# Tuning an antibody Fv against a Methylobacterium carph-isopro domain

The target is a carph-isopro domain-containing protein from an unclassified Methylobacterium, possibly just one domain of it.

Target sequence: MSKVKGIIDRFDSAYEVARALNLRNTTQVAQMIKRDSIPAWHWVRLVEAGKERGIVITFEELARMHARPTLTTARPIQLAH

The binder is an antibody Fv, numbered sequentially along each chain.

Starting design: VH: QVQLQQSDAELVKPGASVKISCKASGYTYAYPYIHWVKQKPEQGLEWIGYINLSTGITKYNEKFKGKATLTADKSSSTAYMQLNSLTSEDSAVYFCKMQPEEYWGQGTTLTVSS VL: DIVMTQSQKFMSTSLGNRVSVTCKASQNIGEDVAWFQQKPGQSPKTLIYSADLRESGVPDRFTGSGSGTDFTLTINNVQSEDLAEYFCQQSYNGPKTFGGGTKLEIK

Structure prediction before any mutation:
């Protein structure tokens, strides 16, 4: 299970998340789930959108999700806009 | 492991109300959604709505507003769906489903018979 | 409401074959499609979410694909336990809606 999916699914829908993050469509949300990564420039908006909805998301939680599981493997950098 | 245990089958008369329960256990996320789905063999699956088990926030499919009322008891981790003014069209199997942890209840058969 | 159409109500195949179940959305829904399996007399089971991601415990012979309006669930090496009805569901916007289902029969 994607850790990012666990965050996204706390919201009503991927559409709601896309709106909260000012994304053009939910494809970018799906890519975050697939890559298991939320770009850091979205974190503040995501936490605030959660707060507005009674959803708890913390910066510590986001940071730990993006920490590498080991030092032995580096995944290719995937930058999508 | 997540488990959703639904209440037993119901046989009721037209015009009555019924309350179906869905007790959740073994989930790890503190704010799960419980979705309700209606299934009739010839009409397929219909999404009724959801309730957040911790906050009580609900959302309804407009088709089921007035028919269904979703409530929750956080202390017992139990979601409830009340169906009002029952007719034969309400005869179906009703499922609860958890999100984000994707588990389904076993279903509750409702038979509305005159 | 967004309409999800599964044009094949029934499909028949043999053990070991490859079969594809299709689903078409009435508008672009990105990748916001899930696929469910319902065996006779059982509750549905989530197979695929976000168009192509398998749920935990789902065999890798189940694969999802597609984006926009056209989505496919592919079952490779069909097994006898795959006798079931398969539904797609959108969660993009409005009330969540399901396809009409595709019953897979195994000869």
């Amino acid at each position: 299970m994607s850790k990012v999916k666990g965050i996204i699914d706390r919201f009503d829908s991927a559409y709601e998340v896309a709106r909260a993050l000012n994304l053009r469509n939910t494809t970018q949300v799906a890519q975050m789930i697939k890559r298991d990564s939320i770009p850091a420039w979205h974190w503040v908006r995501l936490v605030e959108a959660g707060k507005e909805r009674g959803i708890v998301i913390t910066f510590e939680e986001l940071a730990r999700m993006h920490a590498r599981p080991t030092l032995t493997t580096a995944r290719p950098i995937q930058l999508a806009h | 492991q997540v488990q959703l245990q639904q209440s037993d089958a119901e046989l009721v008369k037209p015009g009555a109300s019924v309350k179906i329960s869905c007790k959740a256990s073994g989930y790890t996320y503190a704010y799960p959604y419980i979705h309700w789905v209606k299934q009739k063999p010839e009409q397929g699956l219909e999404w009724i709505g959801y309730i957040n088990l911790s906050t009580g926030i609900t959302k309804y499919n407009e088709k089921f507003k007035g028919k269904a009322t979703l409530t929750a008891d956080k202390s017992s981790s139990t979601a409830y769906m009340q169906l009002n003014s029952l007719t034969s069209e309400d005869s179906a199997v009703y499922f609860c489903k958890m999100q984000p942890e994707e588990y389904w209840g076993q279903g509750t058969t409702l038979t509305v018979s005159s | 409401d967004i309409v999800m159409t599964q044009s094949q109500k029934f499909m028949s195949t043999s053990l070991g074959n490859r079969v594809s179940v299709t689903c078409k959305a009435s508008q672009n829904i990105g990748e916001d499609v899930a696929w469910f399996q319902q065996k006779p007399g059982q509750s549905p089971k989530t197979l695929i979410y976000s168009a192509d991601l398998r749920e935990s415990g789902v065999p890798d012979r189940f694969t999802g694909s597609g984006s926009g309006t056209d989505f496919t669930l592919t079952i490779n090496n069909v097994q006898s336990e795959d006798l079931a009805e398969y539904f797609c569901q959108q969660s993009y916007n409005g009330p969540k809606t399901f396809g009409g289902g595709t019953k897979l029969e195994i000869k």

The site is largely helical, taking in the target's N-terminal stretch from Met1 to Tyr15, a patch from Thr26 to Lys34, and residues around Val56. All structures and binding outcomes here are computational estimates, and none has been measured. Each design is built on and compared with the best so far, called the working design.

## Heavy-chain loops and light-chain CDR-L2 and CDR-L3

Heavy-chain Y50E + light-chain N93D likely disfavors complex formation. Both add negative charge, in CDR-H2 and CDR-L3 respectively. Neither the starting design nor this one docks reliably, so contacts cannot explain the result.

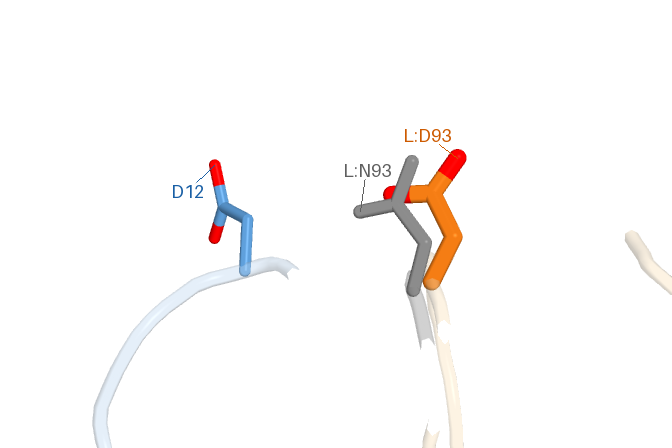
Light-chain N93D near target Asp12, with the old binder overlaid on the new pose, the old side chain gray, the new one orange and target residues blue. Only one of the repeated predictions is pictured each time, with dashes for its possible hydrogen bonds; the text follows the consensus of the predictions, so the two can differ.

Introduced into the binder, light-chain Y92D gives a predicted affinity that is compromised. A short acid replaces a CDR-L3 aromatic ring, again with no dependable pose to interpret.

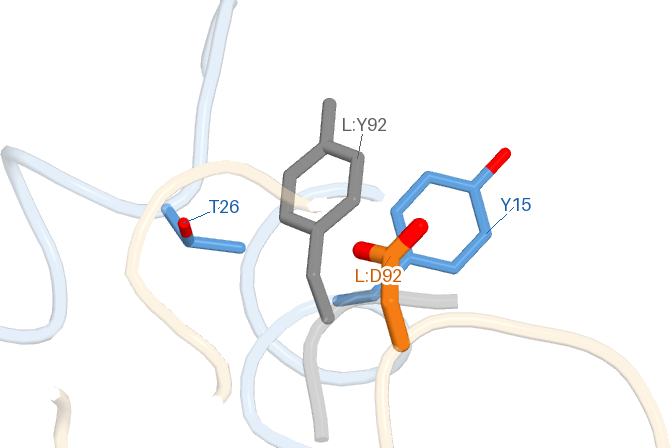
Light-chain Y92D with target Tyr15 and Thr26.

For heavy-chain Q99M + light-chain L53K + Y92S, the computed verdict is a loss. Three loops change at once and the placement stays uncertain, so no single mutation can be blamed.

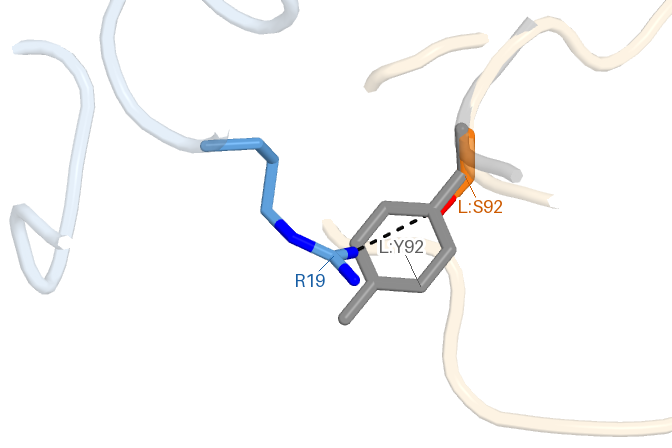
Light-chain Y92S near target Arg19, with the old binder overlaid on the new pose.

In the computational screen, light-chain E55D is predicted to strengthen binding, and it becomes the working design. A credible pose now appears. The shorter CDR-L2 acid only grazes target Met1, however, so its own contacts do not account for the gain.

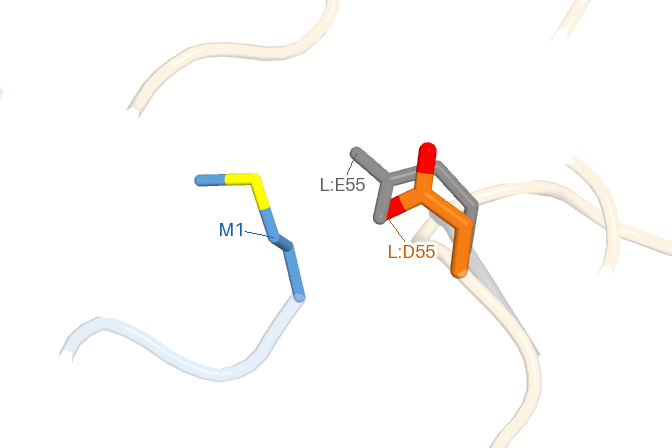
Light-chain E55D near target Met1, with the old binder overlaid on the new pose.

The modelled consequence of light-chain Y92E is greatly weakened binding. Tyr92 rests against target Tyr15 and Thr26 while its backbone hydrogen-bonds to Ser13, Ala14 and Tyr15. With glutamate the pose becomes unreliable, suggesting that the ring helps seat the loop in this design.

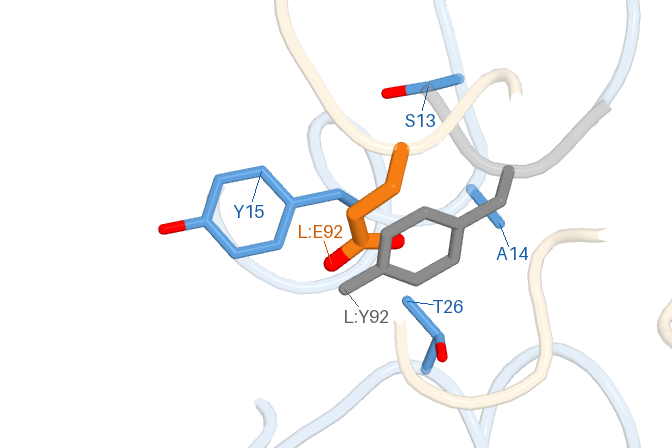
Light-chain Y92E with target Ser13, Ala14, Tyr15 and Thr26.

## Around target Arg10 and Asp12

Introduced into the working design, heavy-chain Y33R + light-chain Y49F produces a predicted gain in binding, and both are carried forward. In CDR-H1, Tyr33 lies against target Arg10 and hydrogen-bonds to the Val56 backbone. Arg33 instead bonds to the Arg10 backbone, touches Ile55 and forms a salt bridge with Asp12. Framework Phe49 keeps the packing on target Lys5 and Ile33 but loses tyrosine's contacts with Ser2. The new charge pair is a plausible contributor, though the pose also shifts and neither mutation is isolated.

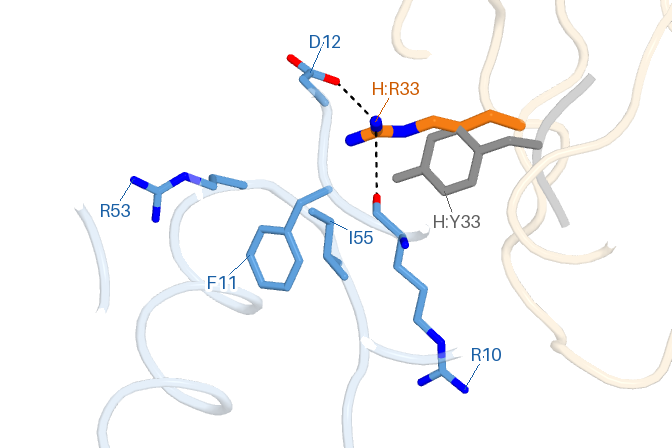
Heavy-chain Y33R with target Arg10, Phe11, Asp12, Arg53 and Ile55, with the old binder overlaid on the new pose.

Heavy-chain R33Y + light-chain N93G likely disfavors complex formation strongly. The pair removes both the arginine that engages target Arg10 and Asp12 and the asparagine that leans on Tyr15. No reliable pose remains, and either loss could be responsible.

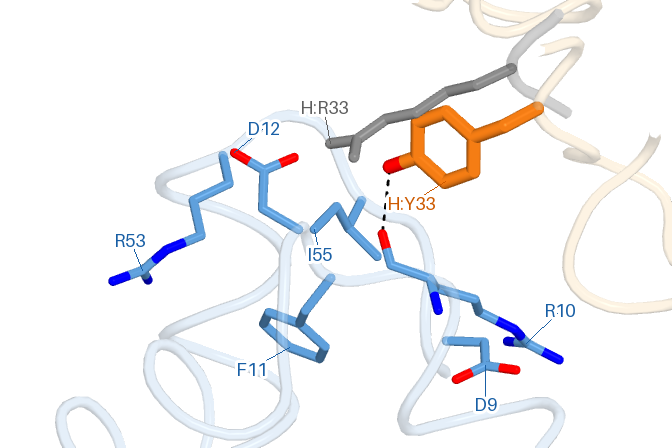
Heavy-chain R33Y with target Asp9 through Asp12, Arg53 and Ile55.

With light-chain F49Y + Y92E + K96R, predicted affinity improves, giving a new working design. Lys96 in CDR-L3 hardly reaches target Asp12, whereas Arg96 makes a salt bridge with it and hydrogen-bonds to its backbone. Heavy-chain Arg33 gives up that bridge and adds a bond to the target Phe11 backbone. Glu92 loses Tyr15 but hydrogen-bonds to Thr26, and Tyr49 keeps Lys5 while leaving Ile33. Since Y92E alone fared badly earlier, its new surroundings may be compensating for it.

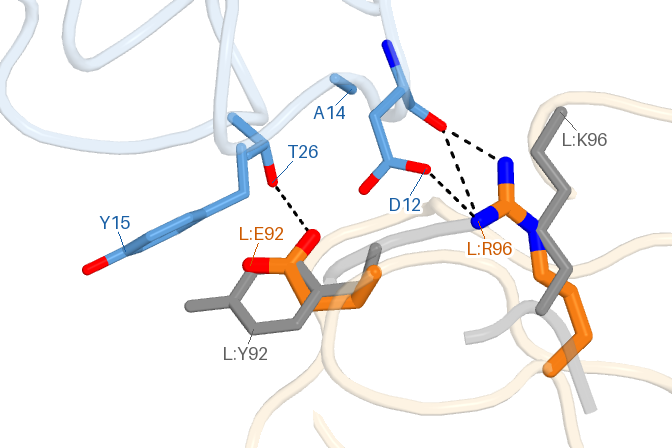
Light-chain Y92E + K96R with target Asp12, Ala14, Tyr15 and Thr26.

The computed verdict on heavy-chain A30T + R33Y is a large loss. Position 30 makes no lasting target contact either way. Tyr33 packs along target Arg10 to Asp12 and still finds backbone hydrogen bonds, but heavy-chain Gln99 loses its bond to Asp9. Both returns to tyrosine fare badly, hinting that this acidic stretch prefers arginine, although each comes with a second mutation.

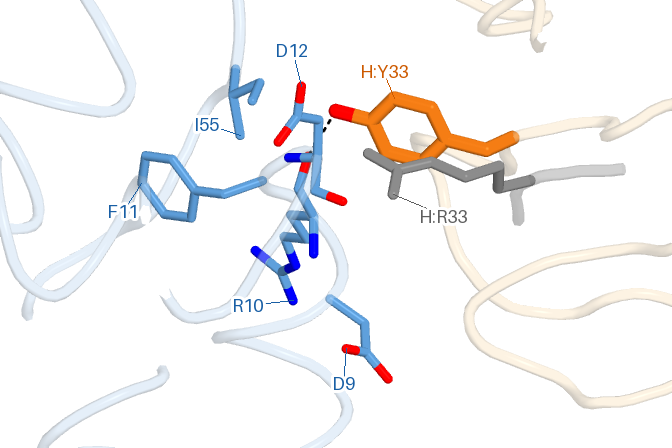
Heavy-chain R33Y with target Asp9 through Asp12 and Ile55.

## The light chain along target Thr26 to Lys34

The screen predicts that light-chain D32Y + L53E weakens binding sharply. Asp32 in CDR-L1 hydrogen-bonds to target Thr26, and Leu53 in CDR-L2 packs against Ile33 and Lys34. The mutant has no trustworthy pose. Added bulk at 32 or a charge beside hydrophobic Ile33 could each be the cause.

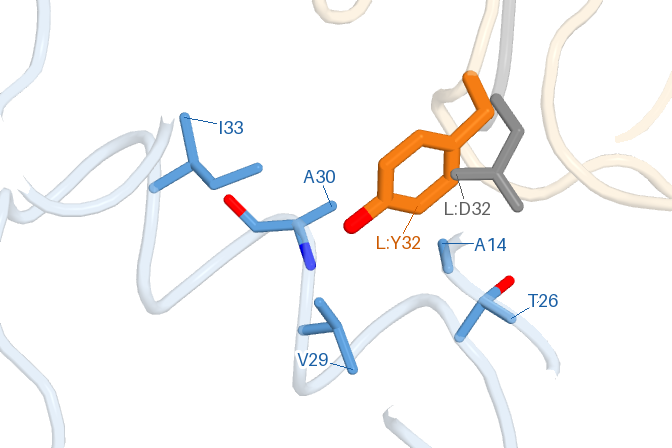
Light-chain D32Y with target Ala14, Thr26, Val29, Ala30 and Ile33.

The expected consequence of heavy-chain Y29L + light-chain D32H + E92S is much weaker binding. Leu29 keeps target Met1 but loses Gly6. His32 spreads over Ala14, Thr26, Val29 and Ala30, bonding to the Thr26 backbone rather than its side chain. Ser92 also lets go of Thr26 and bonds backbone to backbone with Tyr15. The lost bonds to the threonine hydroxyl may matter, but the three effects cannot be separated.

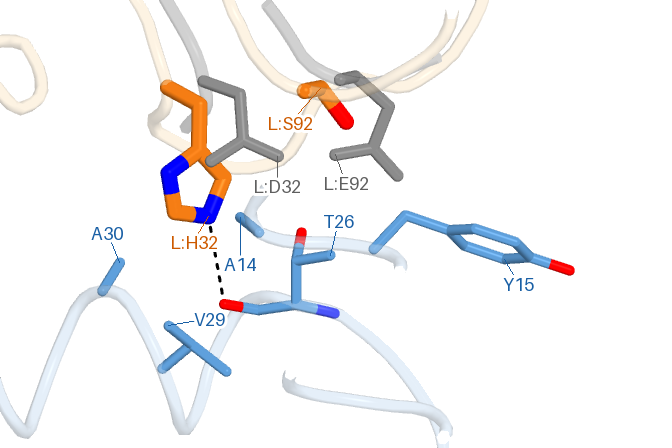
Light-chain D32H + E92S with target Ala14, Tyr15, Thr26, Val29 and Ala30.

In the working design, heavy-chain Y50R + light-chain D32Y + Y49F produces a large predicted loss in binding. Arg50 replaces tyrosine's hydrogen bond and packing at target Asp12 with a salt bridge. Tyr32 covers Ala14, Thr26 and Ala30, and Phe49 adds Met1. These look attractive, but the pose moves and CDR-H1 loses contacts with target Gly6, Arg10 and Phe11, which may outweigh them.

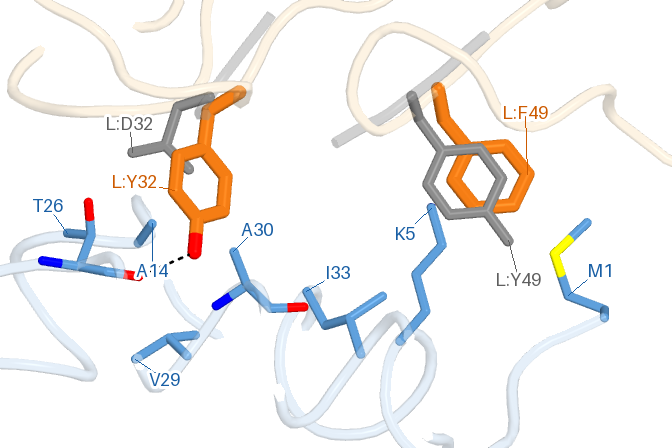
Light-chain D32Y + Y49F with target Met1, Lys5, Ala14, Thr26, Val29, Ala30 and Ile33.

## The CDRs facing target Asp9, Asp12 and Tyr15

Light-chain R96K likely disfavors complex formation by a wide margin. Lysine keeps the charge but loses both the salt bridge and the backbone bond to target Asp12. Heavy-chain Arg33 picks up the bridge without rescuing the design. This isolated change supports Arg96 as a contributor to the earlier triple mutant's gain, probably because its guanidinium group reaches farther and can bond in several directions.

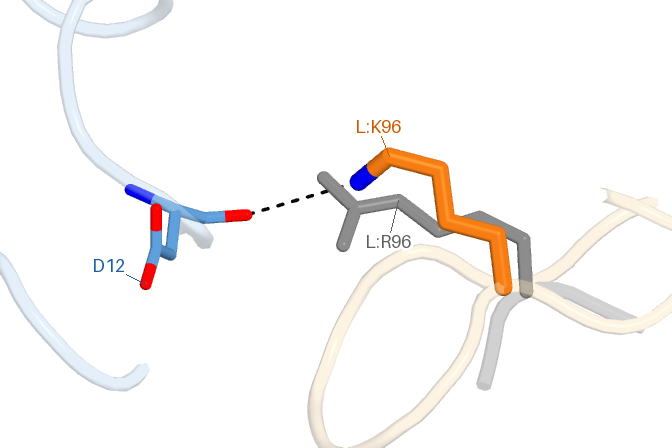
Light-chain R96K with target Asp12.

Heavy-chain Y50V + light-chain D32A gives a modelled affinity that is compromised. Val50 only brushes target Asp12, and Ala32 loses the Thr26 hydrogen bond and scarcely meets Ala14. Heavy-chain Lys59 also loses its Asp12 salt bridge, while Arg33 gains one. Trimming two polar side chains plausibly costs more than the rearrangement returns.

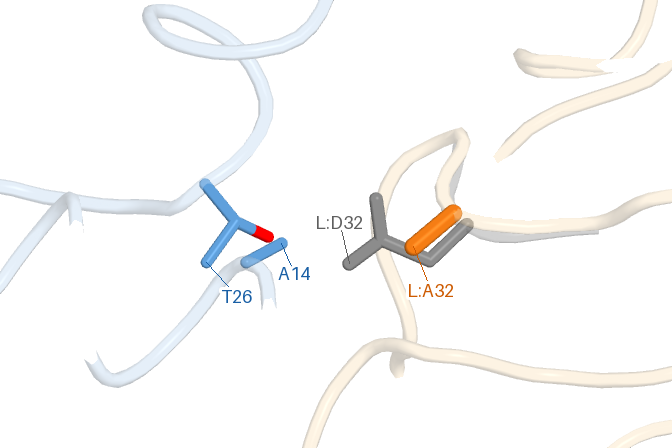
Light-chain D32A with target Ala14 and Thr26.

For light-chain E92R, the computed verdict is a gain, and it joins the working design. Arg92 keeps a hydrogen bond to target Thr26 and restores the Tyr15 packing that glutamate lacks. Light-chain Asn93 also settles on Tyr15, and light-chain Glu31 bonds to Thr26 and Thr27. A long side chain that reaches both Tyr15 and Thr26, as tyrosine also does, seems to suit this position.

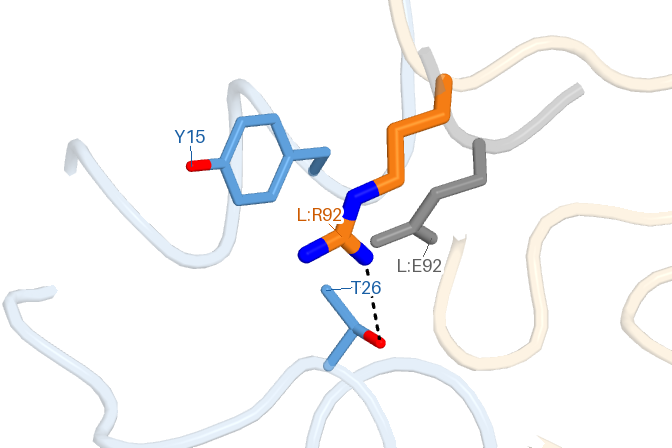
Light-chain E92R with target Tyr15 and Thr26.

In the screen, heavy-chain Q99R is predicted to weaken binding severely. Gln99 in CDR-H3 packs against target Asp9 and hydrogen-bonds to it. Arginine makes only glancing contact with Asp9, Phe11 and Asp12, the pose shifts, and CDR-H1 loses several contacts. Despite the complementary charge, it is probably too large here.

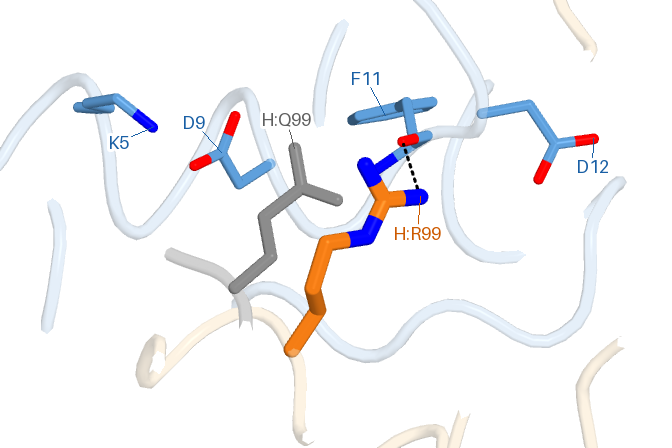
Heavy-chain Q99R with target Lys5, Asp9, Phe11 and Asp12.

## What the target wants from a binder

The best design carries heavy-chain Y33R and light-chain E55D + Y92R + K96R. It has a confident modelled interface and is predicted to bind far better than the starting design.

Final design: VH: QVQLQQSDAELVKPGASVKISCKASGYTYAYPRIHWVKQKPEQGLEWIGYINLSTGITKYNEKFKGKATLTADKSSSTAYMQLNSLTSEDSAVYFCKMQPEEYWGQGTTLTVSS VL: DIVMTQSQKFMSTSLGNRVSVTCKASQNIGEDVAWFQQKPGQSPKTLIYSADLRDSGVPDRFTGSGSGTDFTLTINNVQSEDLAEYFCQQSRNGPRTFGGGTKLEIK

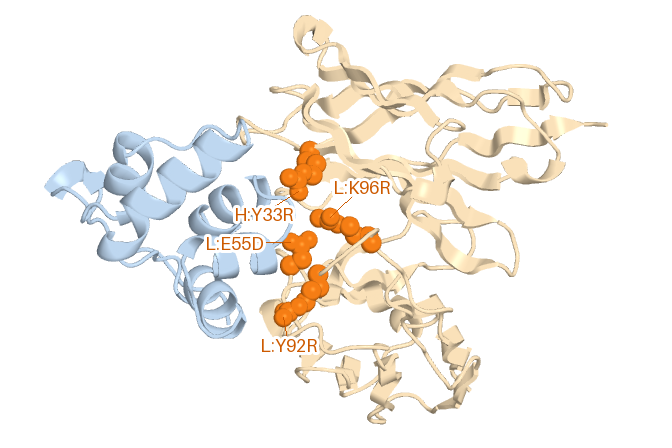
The whole final complex, with the target pale blue, the binder pale orange and side chains that differ from the start as orange spheres.

The predictions favor a polar network around target Asp9 to Asp12. Light-chain Arg96 and heavy-chain Lys59 form salt bridges with Asp12, and heavy-chain Tyr50 hydrogen-bonds to it. Heavy-chain Arg33 holds the backbone of Asp9 to Phe11, while neutral Gln99 meets the Asp9 side chain. On the other flank, target Tyr15 and Thr26 suit a long hydrogen-bond donor at light-chain 92, supported by Glu31 and Asn93. Single mutations back Arg96, Arg92 and Gln99 most directly, along with light-chain Asp55, whose benefit remains unexplained.

Around this core, heavy-chain Tyr29 and Tyr31 cover target Gly6, Arg10 and Val56. Heavy-chain Pro100 and Glu102 and light-chain Tyr49 meet target Lys5, and light-chain Leu53 supplies a nonpolar surface for Ile33 and Lys34.

The predictions disfavor lysine at light-chain 96, arginine at heavy-chain 99 and short side chains at light-chain 92. Every design replacing light-chain Asp32 or heavy-chain Tyr50 also falls behind, though always with other mutations present. Positive charge near the target's aspartates appears to help only where the side chain fits well enough to bond.